# Matching a mixed surface: a two-helix face against a bacterial UPF0311 protein

A binding site that is neither wholly greasy nor wholly charged poses a particular chemical problem. The target here is UPF0311 protein H681_06935, a bacterial protein. The site combines a short helix, several strands and the loops between them. Hydrophobic side chains sit close to an acidic residue on one side and a basic residue on the other. A binder must bury its nonpolar surface against the first kind and offer the right charge to the second, all from one small face.

Target: MKLEPLMTMSVKASVPLEIGRVPHGQRLISAAGGGTFQGRRLSGDVLPGGGDWILVDNDGGWHLEVRLVLRTDDGARILMQHNGLLVANPRVITAVSRGESTEYGDTYFMIQPRFEVGDERYRWLNHLLAVGEGRLGPGWVEYRLYSLANGVSDESP

The binder is a 67-residue miniprotein whose first two helices, with the loop between them, supply the contacts.

Starting binder: MSEKEKYAEDLEEIAEAAIEGLRNGMPRSEAILFFKLGYSYYIRRTGSTDPERYERLMEKLERAKRR

In silico complex, binder last:
Amino acid sequence: MKLEPLMTMSVKASVPLEIGRVPHGQRLISAAGGGTFQGRRLSGDVLPGGGDWILVDNDGGWHLEVRLVLRTDDGARILMQHNGLLVANPRVITAVSRGESTEYGDTYFMIQPRFEVGDERYRWLNHLLAVGEGRLGPGWVEYRLYSLANGVSDESP
Amino acid sequence: MSEKEKYAEDLEEIAEAAIEGLRNGMPRSEAILFFKLGYSYYIRRTGSTDPERYERLMEKLERAKRR
Repeated sequence: MKLEPLMTMSVKASVPLEIGRVPHGQRLISAAGGGTFQGRRLSGDVLPGGGDWILVDNDGGWHLEVRLVLRTDDGARILMQHNGLLVANPRVITAVSRGESTEYGDTYFMIQPRFEVGDERYRWLNHLLAVGEGRLGPGWVEYRLYSLANGVSDESP
Repeated sequence: MSEKEKYAEDLEEIAEAAIEGLRNGMPRSEAILFFKLGYSYYIRRTGSTDPERYERLMEKLERAKRR
């Protein structure tokens, strides 16, 4: 198995709405305000109207459940759905509070996207699994996404 | 320094960062959210609520002026 670059994406995130304490932690809902994506095989805009149904668990994990619509430069619409895990630590919390951004690897921030698309030009997205890593800034999130492909990695376990 | 003291210092810094964010234009609800998430982290790491520290820091944050 090997990772192949798929795209980099930037998404604006609104101030979360607090639902409050629920049986499994704190429930937050954040609206996605749009964005952009860029890759070798596709590029375009993230449309506004998506969101993140965030659950902050009792151990400091942020469980992300996101739905976004992507619009390619050539007019295709793609549904992106991902779950993810962000382990927020004091360094990350203080950085974003101060209007600073994080770098990839500053904390554990990983996502598992899936795609749905009807447009023939992009139907290959319906049958792949992907992973990604993220970083945060004030009012935005950035992801680097990779598809999982068949093959042998040079770095064996 | 004990693990509990380290986490208490982290919580103090999180509160100061939230106040700084507020003063730099962050919405108050967001600043309070970040503080509450830092407090949840503190509880999980220490096993302690420390309600006097929470009330002091929350009151300080709630009284701070937004720019």

In the starting model, the binder's helix 1 lies along the target helix that carries P90, I93, T94, S97 and R98. Binder I14 packs on P90 and I93, A17 on T94 and R98, and both E13 and E20 form salt bridges with R98. Helix 2 faces the strands: L33 and L37 meet hydrophobic residues including L28, V56 and W62, while K36 pairs with the acidic E18. Binder F34 covers V96 and S97, and Y41 rests on P90.

All of this is computed, not measured: the poses are models, and each change in binding is a structure prediction model's score for that mutant's interface. Each mutant is built on the best design so far and replaces it only if it scores better.

## E13D

Binder E13, on helix 1, packs on the target's T94 and forms a salt bridge with R98. The swap to aspartate keeps the negative charge but shortens the side chain.

The mutant is a poorer predicted binder, so the starting design stays in place. The model no longer settles on a clear position for residue 13. Aspartate's shorter reach probably makes R98 harder to engage, even with the charge intact.

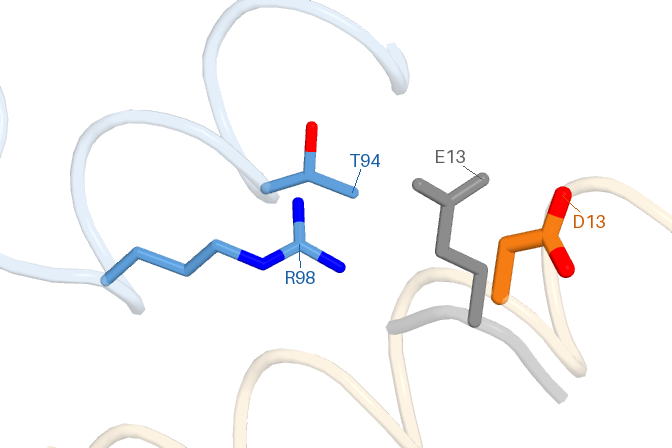
Binder E13D beside target residues T94 and R98, with the old side chain in gray, the new one in orange and the target in blue. Dashes in these pictures mark polar contacts in a single prediction; the text goes by what most predictions agree on, which may be fewer bonds.

## A17Y with G21D

Both swaps are on helix 1. A17 is a small residue packed against target T94 and R98; G21, one turn further on, only grazes S97. Tyrosine brings a large aromatic ring to the first position, and aspartate a charged side chain to the second.

Predicted affinity decreases sharply, and the pair is dropped. Neither new side chain finds a reliable place. Tyrosine's bulk where alanine fitted closely is a plausible cause, though the two swaps cannot be separated.

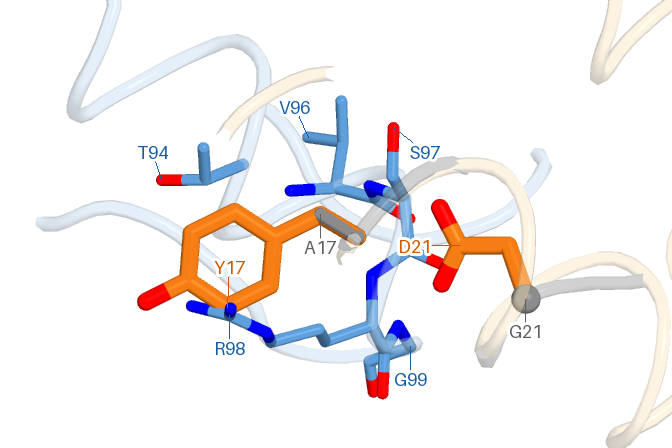
A17Y and G21D laid onto the earlier design's pose, near target residues T94, V96, S97, R98 and G99.

## I14V

Binder I14 sits mid-helix 1 and packs on target P90 and I93. Valine is also hydrophobic and branched, but one carbon smaller.

This mutant is superior by the score and becomes the best design so far. V14 still packs on P90 and I93, while binder P27 gives up its contact with target V15. The smaller side chain may simply fit this spot more comfortably.

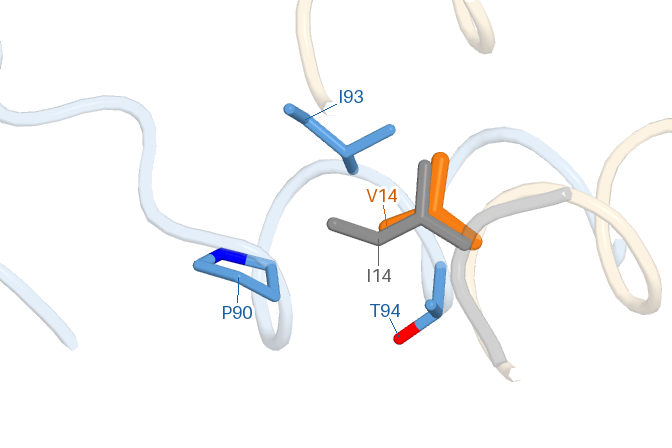
Binder I14V against target residues P90, I93 and T94.

## A17T with L33M

A17 again packs on target T94 and R98. On helix 2, L33 packs on P16 in the current model. Threonine adds size and a hydroxyl at the first position; methionine replaces a branched hydrophobic chain with a more flexible one at the second.

The combination is predicted to diminish binding severely, and V14 alone is carried forward. Neither new residue is placed with confidence. Extra size at position 17 could again be at fault, but the methionine may contribute just as much.

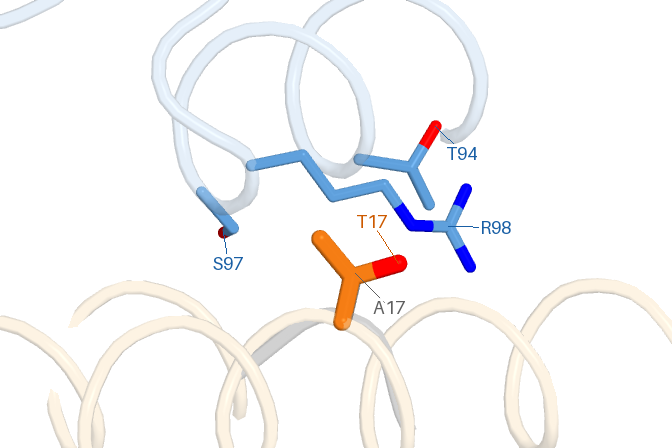
The A17T swap laid onto the earlier design's pose, with target residues T94, S97 and R98.

## V14A with K36Q

V14 packs on target P90 and I93, and K36, on helix 2, forms a salt bridge with target E18. Alanine cuts back the hydrophobic side chain, while glutamine stays polar but loses the positive charge.

By the score this is a far inferior mutant, and it is set aside. Both contacts disappear from the confident part of the model. Less nonpolar surface and a missing charge would each be expected to hurt; the pair does not show which matters more.

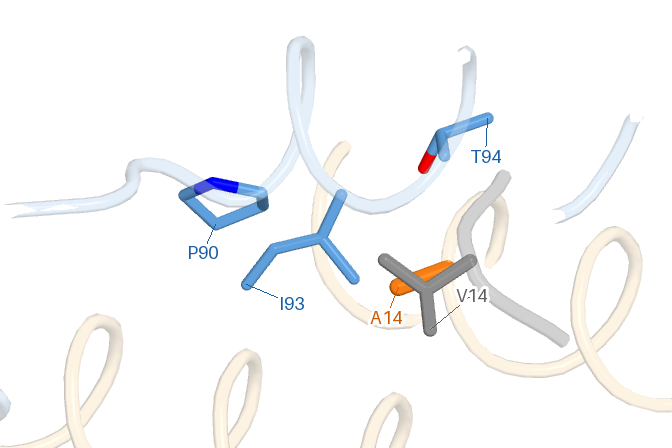
The V14A swap near target residues P90, I93 and T94.

## E13M with A17K

These helix 1 neighbors both lie near target R98: E13 through a salt bridge, A17 through packing. Methionine removes the negative charge, and lysine introduces a positive one.

Predicted binding falls by a large margin, so neither swap is kept. No dependable pose emerges for either side chain. The likely reason is electrostatic: the binder loses a partner for the basic R98 and places another positive charge nearby.

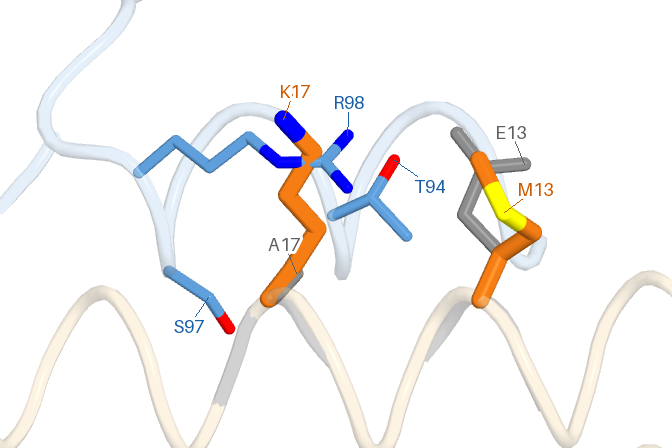
A17K and E13M laid onto the earlier design's pose, near target residues T94, S97 and R98.

## F34Y with Y41R

On helix 2, F34 packs on target I93, V96 and S97, and Y41 packs on N89 and P90. Tyrosine adds a hydroxyl to the first ring; arginine replaces the second ring with a long, charged chain.

The result is a much poorer predicted binder, and the best design so far is unchanged. Both positions lose their well-defined contacts. Polarity added to a mostly nonpolar contact region is a reasonable suspect, with the two swaps' shares unknown.

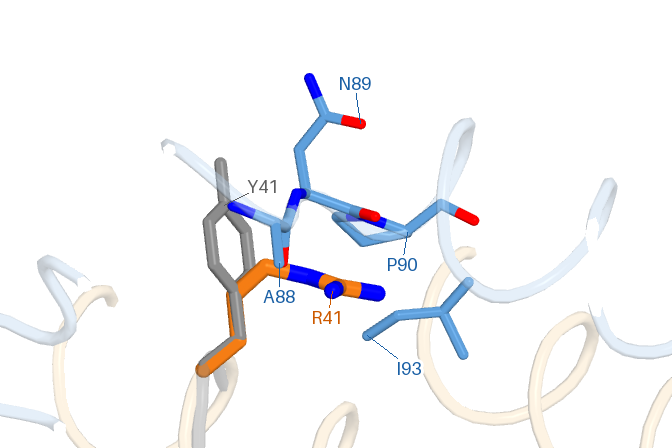
The Y41R swap laid onto the earlier design's pose, beside target residues A88, N89, P90 and I93.

## K36Y with S40N

K36 pairs with target E18, whereas S40, one turn along helix 2, has no lasting contact with the target. Tyrosine is large and aromatic but uncharged; asparagine is a modest polar enlargement of serine.

Predicted affinity drops steeply, and the mutant is discarded. Y36 makes only slight contact with E18, and N40 is as detached as the serine was. Losing the positive charge opposite an acidic residue is the simplest explanation.

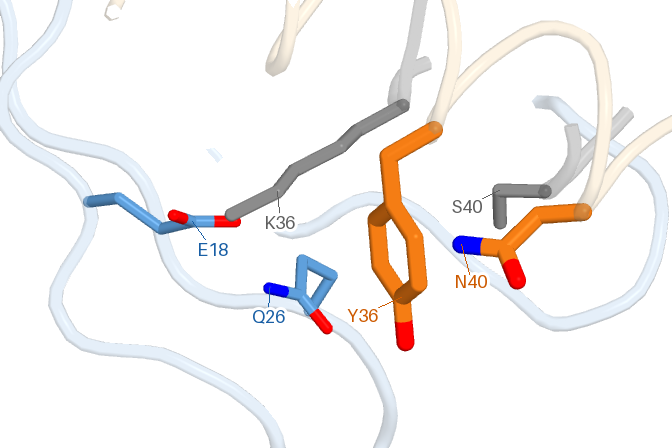
K36Y and S40N, with target residues E18 and Q26.

## K36I

Here the lysine that pairs with target E18 changes alone, to isoleucine, a hydrophobic side chain with no charge.

The mutant is again far worse by the score, so K36 remains. I36 has no confidently modelled position. With no second swap to share the blame, this mutant supports the idea that a positively charged residue suits the place facing E18.

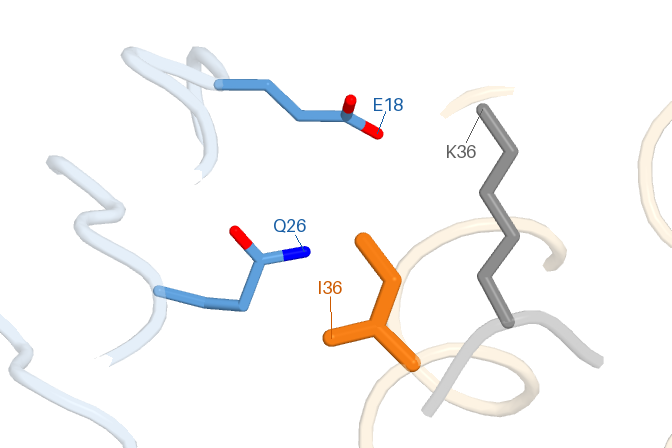
Binder K36I near target residues E18 and Q26.

## E20W with G38Y

E20, near the end of helix 1, forms a salt bridge with target R98. G38, on helix 2, lightly touches I93. Both swaps install large aromatic side chains, and the first also removes a negative charge.

Binding is predicted to weaken greatly, and the pair is not adopted. The model commits to neither aromatic residue. The lost charge opposite R98 probably matters, but crowding from Y38 cannot be excluded.

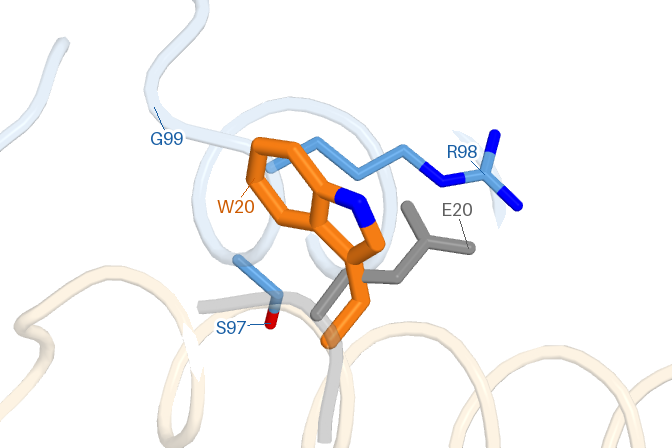
The E20W swap beside target residues S97, R98 and G99.

## S40Q with Y41L

S40 makes no stable contact, while its neighbor Y41 packs on target N89 and P90. Glutamine extends the first side chain; leucine keeps the second hydrophobic but removes its ring.

This is a poorer predicted binder, though not drastically so, and the best design so far stands. Q40 brushes R21 and V56, and L41 keeps N89 but not P90. Binder R45 now packs on P90, while K36 loses its salt bridge with E18. Losing the aromatic surface may account for part of the decline.

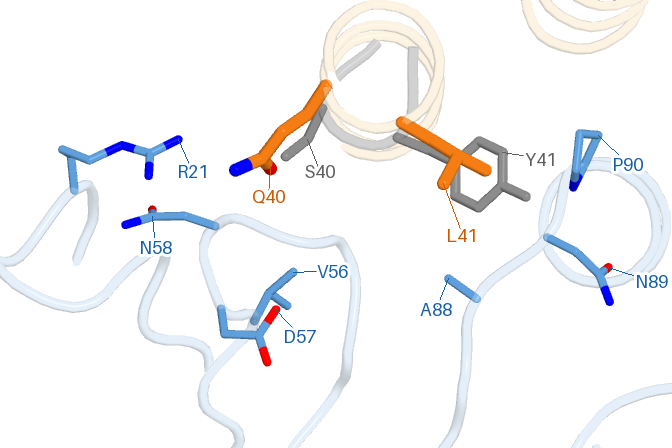
Y41L and S40Q, with target residues R21, V56, D57, N58, A88, N89 and P90.

## V14I with E20K

V14 packs on target P90 and I93; E20 forms a salt bridge with R98. The first swap restores the original isoleucine, and the second reverses a charge.

The mutant is predicted to bind far less well, and both swaps are rejected. Neither residue keeps a confident placement. Lysine facing the basic R98 should repel it, which probably adds to any cost of the larger isoleucine.

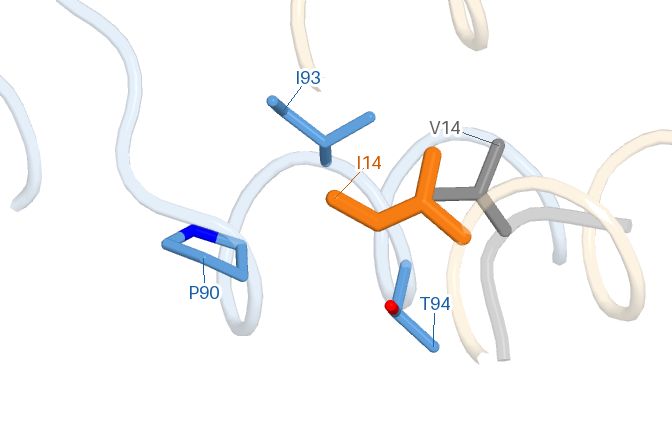
The V14I swap against target residues P90, I93 and T94.

## L37S

L37, on helix 2, packs on target W62 and I93. Serine is much smaller, and its hydroxyl makes it polar.

The score is about level with that of the best design so far, which is therefore retained. S37 has only light contact with W62, A88 and I93. Elsewhere, binder S29 gains a hydrogen bond to E18 and F34 packs on W62, while L33 loses P16 and K36 loses its salt bridge with E18. These gains and losses may roughly cancel.

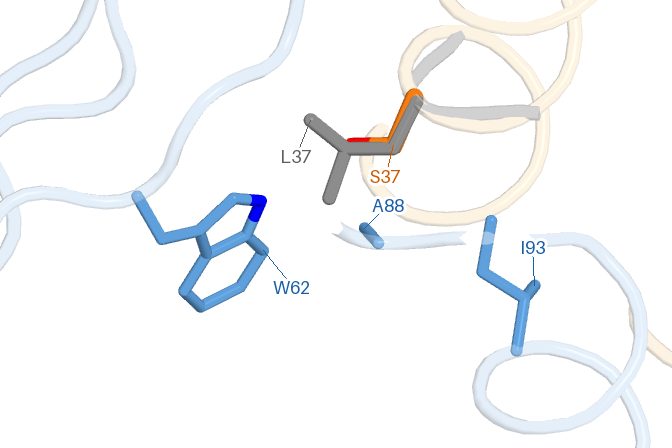
Binder L37S with the old binder laid onto the new pose, near target residues W62, A88 and I93.

## A18T with L37S

The same L37 swap now comes with a change on helix 1, where A18 lightly touches target S97. Threonine is somewhat larger and carries a hydroxyl.

Predicted affinity increases, and both swaps join V14 in the best design so far. T18 touches I93 and S97 lightly, and S37 forms a hydrogen bond to W62. The other gains and losses match those seen with L37S alone. Since that swap by itself brought no gain, the improvement appears to depend on T18, although A18T alone is untested and its light contacts do not fully explain the effect.

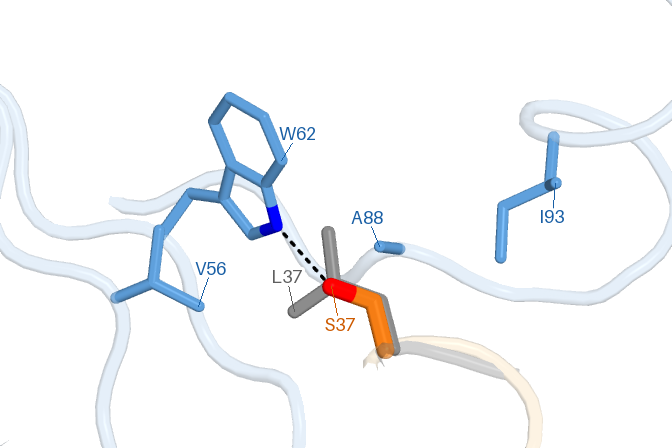
The L37S swap with the old binder laid onto the new pose, beside target residues V56, W62, A88 and I93.

## L33Y

L33 is now buried against target L28, V56 and W62. Tyrosine is larger and adds a hydroxyl to an aromatic ring.

The mutant is inferior by the score, so leucine stays. Y33 packs on Q26 and forms a hydrogen bond with it, but its hydrophobic contacts are gone. One polar interaction seems not to repay that loss.

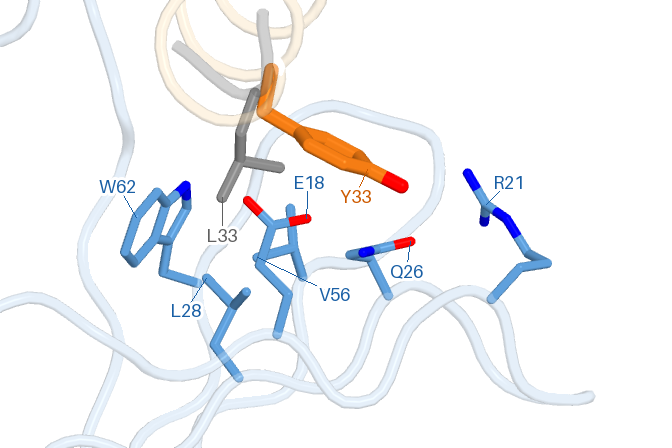
Binder L33Y among target residues E18, R21, Q26, L28, V56 and W62.

## V14I with E20Q

V14 packs on target P90 and I93, and E20 both packs on R98 and forms a salt bridge with it. Isoleucine returns at position 14, while glutamine keeps roughly the size of glutamate without its charge.

The pair is predicted to bind far more weakly and goes no further. I14 still packs on P90 and I93, but Q20 only skims R98. The missing salt bridge is the clearest change, so the neutral side chain is a likely contributor.

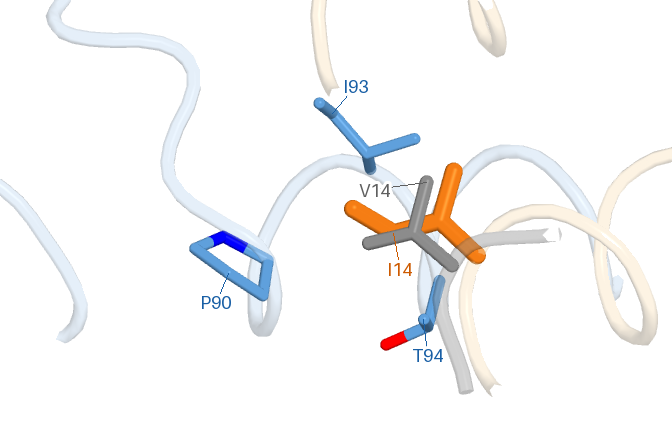
The V14I swap near target residues P90, I93 and T94.

## E3L with F34L

E3, near the start of helix 1, has no steady contact with the target. F34 packs on target W62, I93 and V96. Both become leucine: one swap removes a charge, and the other exchanges an aromatic ring for a smaller hydrophobic chain.

This mutant is a better predicted binder, and both swaps are carried forward. L34 keeps W62 and I93, while binder M26 now packs on V96. Leucine may fit here while leaving V96 to M26, but the part played by L3, which touches nothing, is unclear.

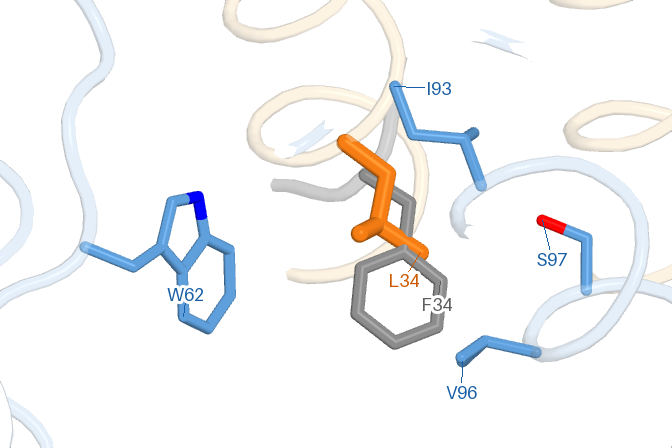
The F34L swap with target residues W62, I93, V96 and S97.

## K4L

K4 also lies near the start of helix 1, away from the target. Leucine replaces its positive charge with a hydrophobic side chain.

Predicted binding declines, and K4 is kept. L4 makes no contact either. Binder S40 gains packing on D59, while M26 loses V96 and L34 loses I93. The contacts do not show why a change so far from the site would have these effects.

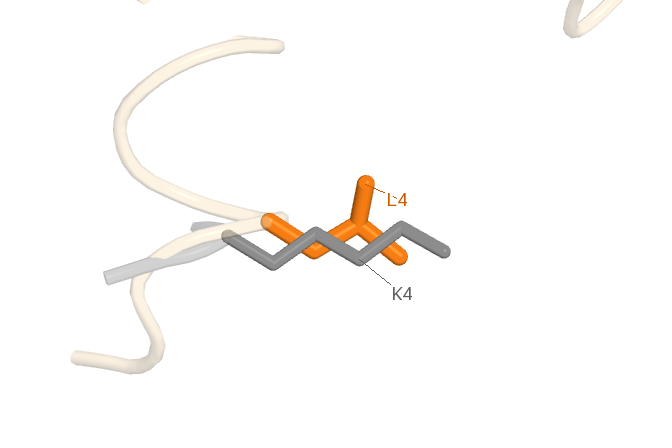
Binder K4L, with no target residue close enough to be drawn.

## The final design

The overall best carries E3L, I14V, A18T, F34L and L37S, and is a far better predicted binder than the starting design.

Final binder: MSLKEKYAEDLEEVAEATIEGLRNGMPRSEAILLFKSGYSYYIRRTGSTDPERYERLMEKLERAKRR

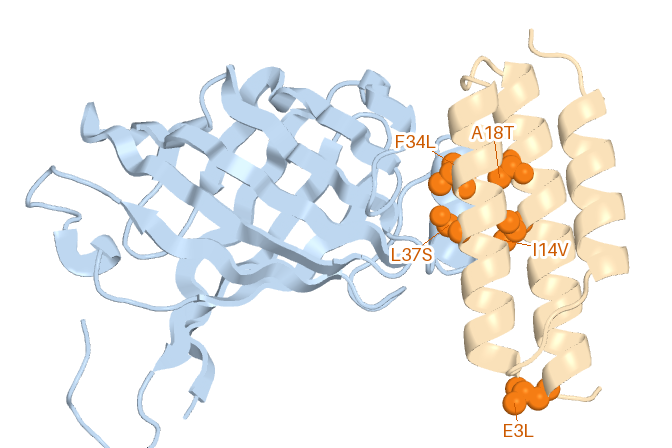
The whole final complex, with the target in pale blue, the binder in pale orange and the side chains that differ from the start as orange spheres.

## What this target wants from a binder

On helix 1, the predictions favor acidic residues facing target R98. Glutamate at position 13 outscores aspartate in a direct comparison, and every replacement of E20 scores far worse, though always alongside another swap. Between them, A17 should probably stay small: tyrosine, threonine and lysine all accompany large losses, again only in pairs. At position 14, a compact hydrophobic residue suits P90 and I93, with valine preferred to isoleucine in the one isolated test.

On helix 2, L33 belongs against L28, V56 and W62, where tyrosine's polar contact is a poor exchange. Position 34 also favors a nonpolar side chain; leucine appears in a better mutant and tyrosine in a much worse one, both paired. Y41 seems best left aromatic against N89 and P90, since arginine and leucine both appear in poorer pairs.

Lysine at position 36 deserves more careful wording. Replacing it with isoleucine alone is very costly, yet the final model no longer shows its salt bridge with E18, and S29 makes a hydrogen bond there instead. Keeping the lysine is favored, but that one contact may not be its whole role.

Position 37 tolerates serine, which helps only in company with T18. The swaps at positions 3 and 4 are a reminder that residues without target contacts can still accompany changes in the score, for reasons the contacts leave open.

Above all, the predictions favor matching charge to charge and nonpolar surface to nonpolar surface, and avoiding bulk where a small residue already fits.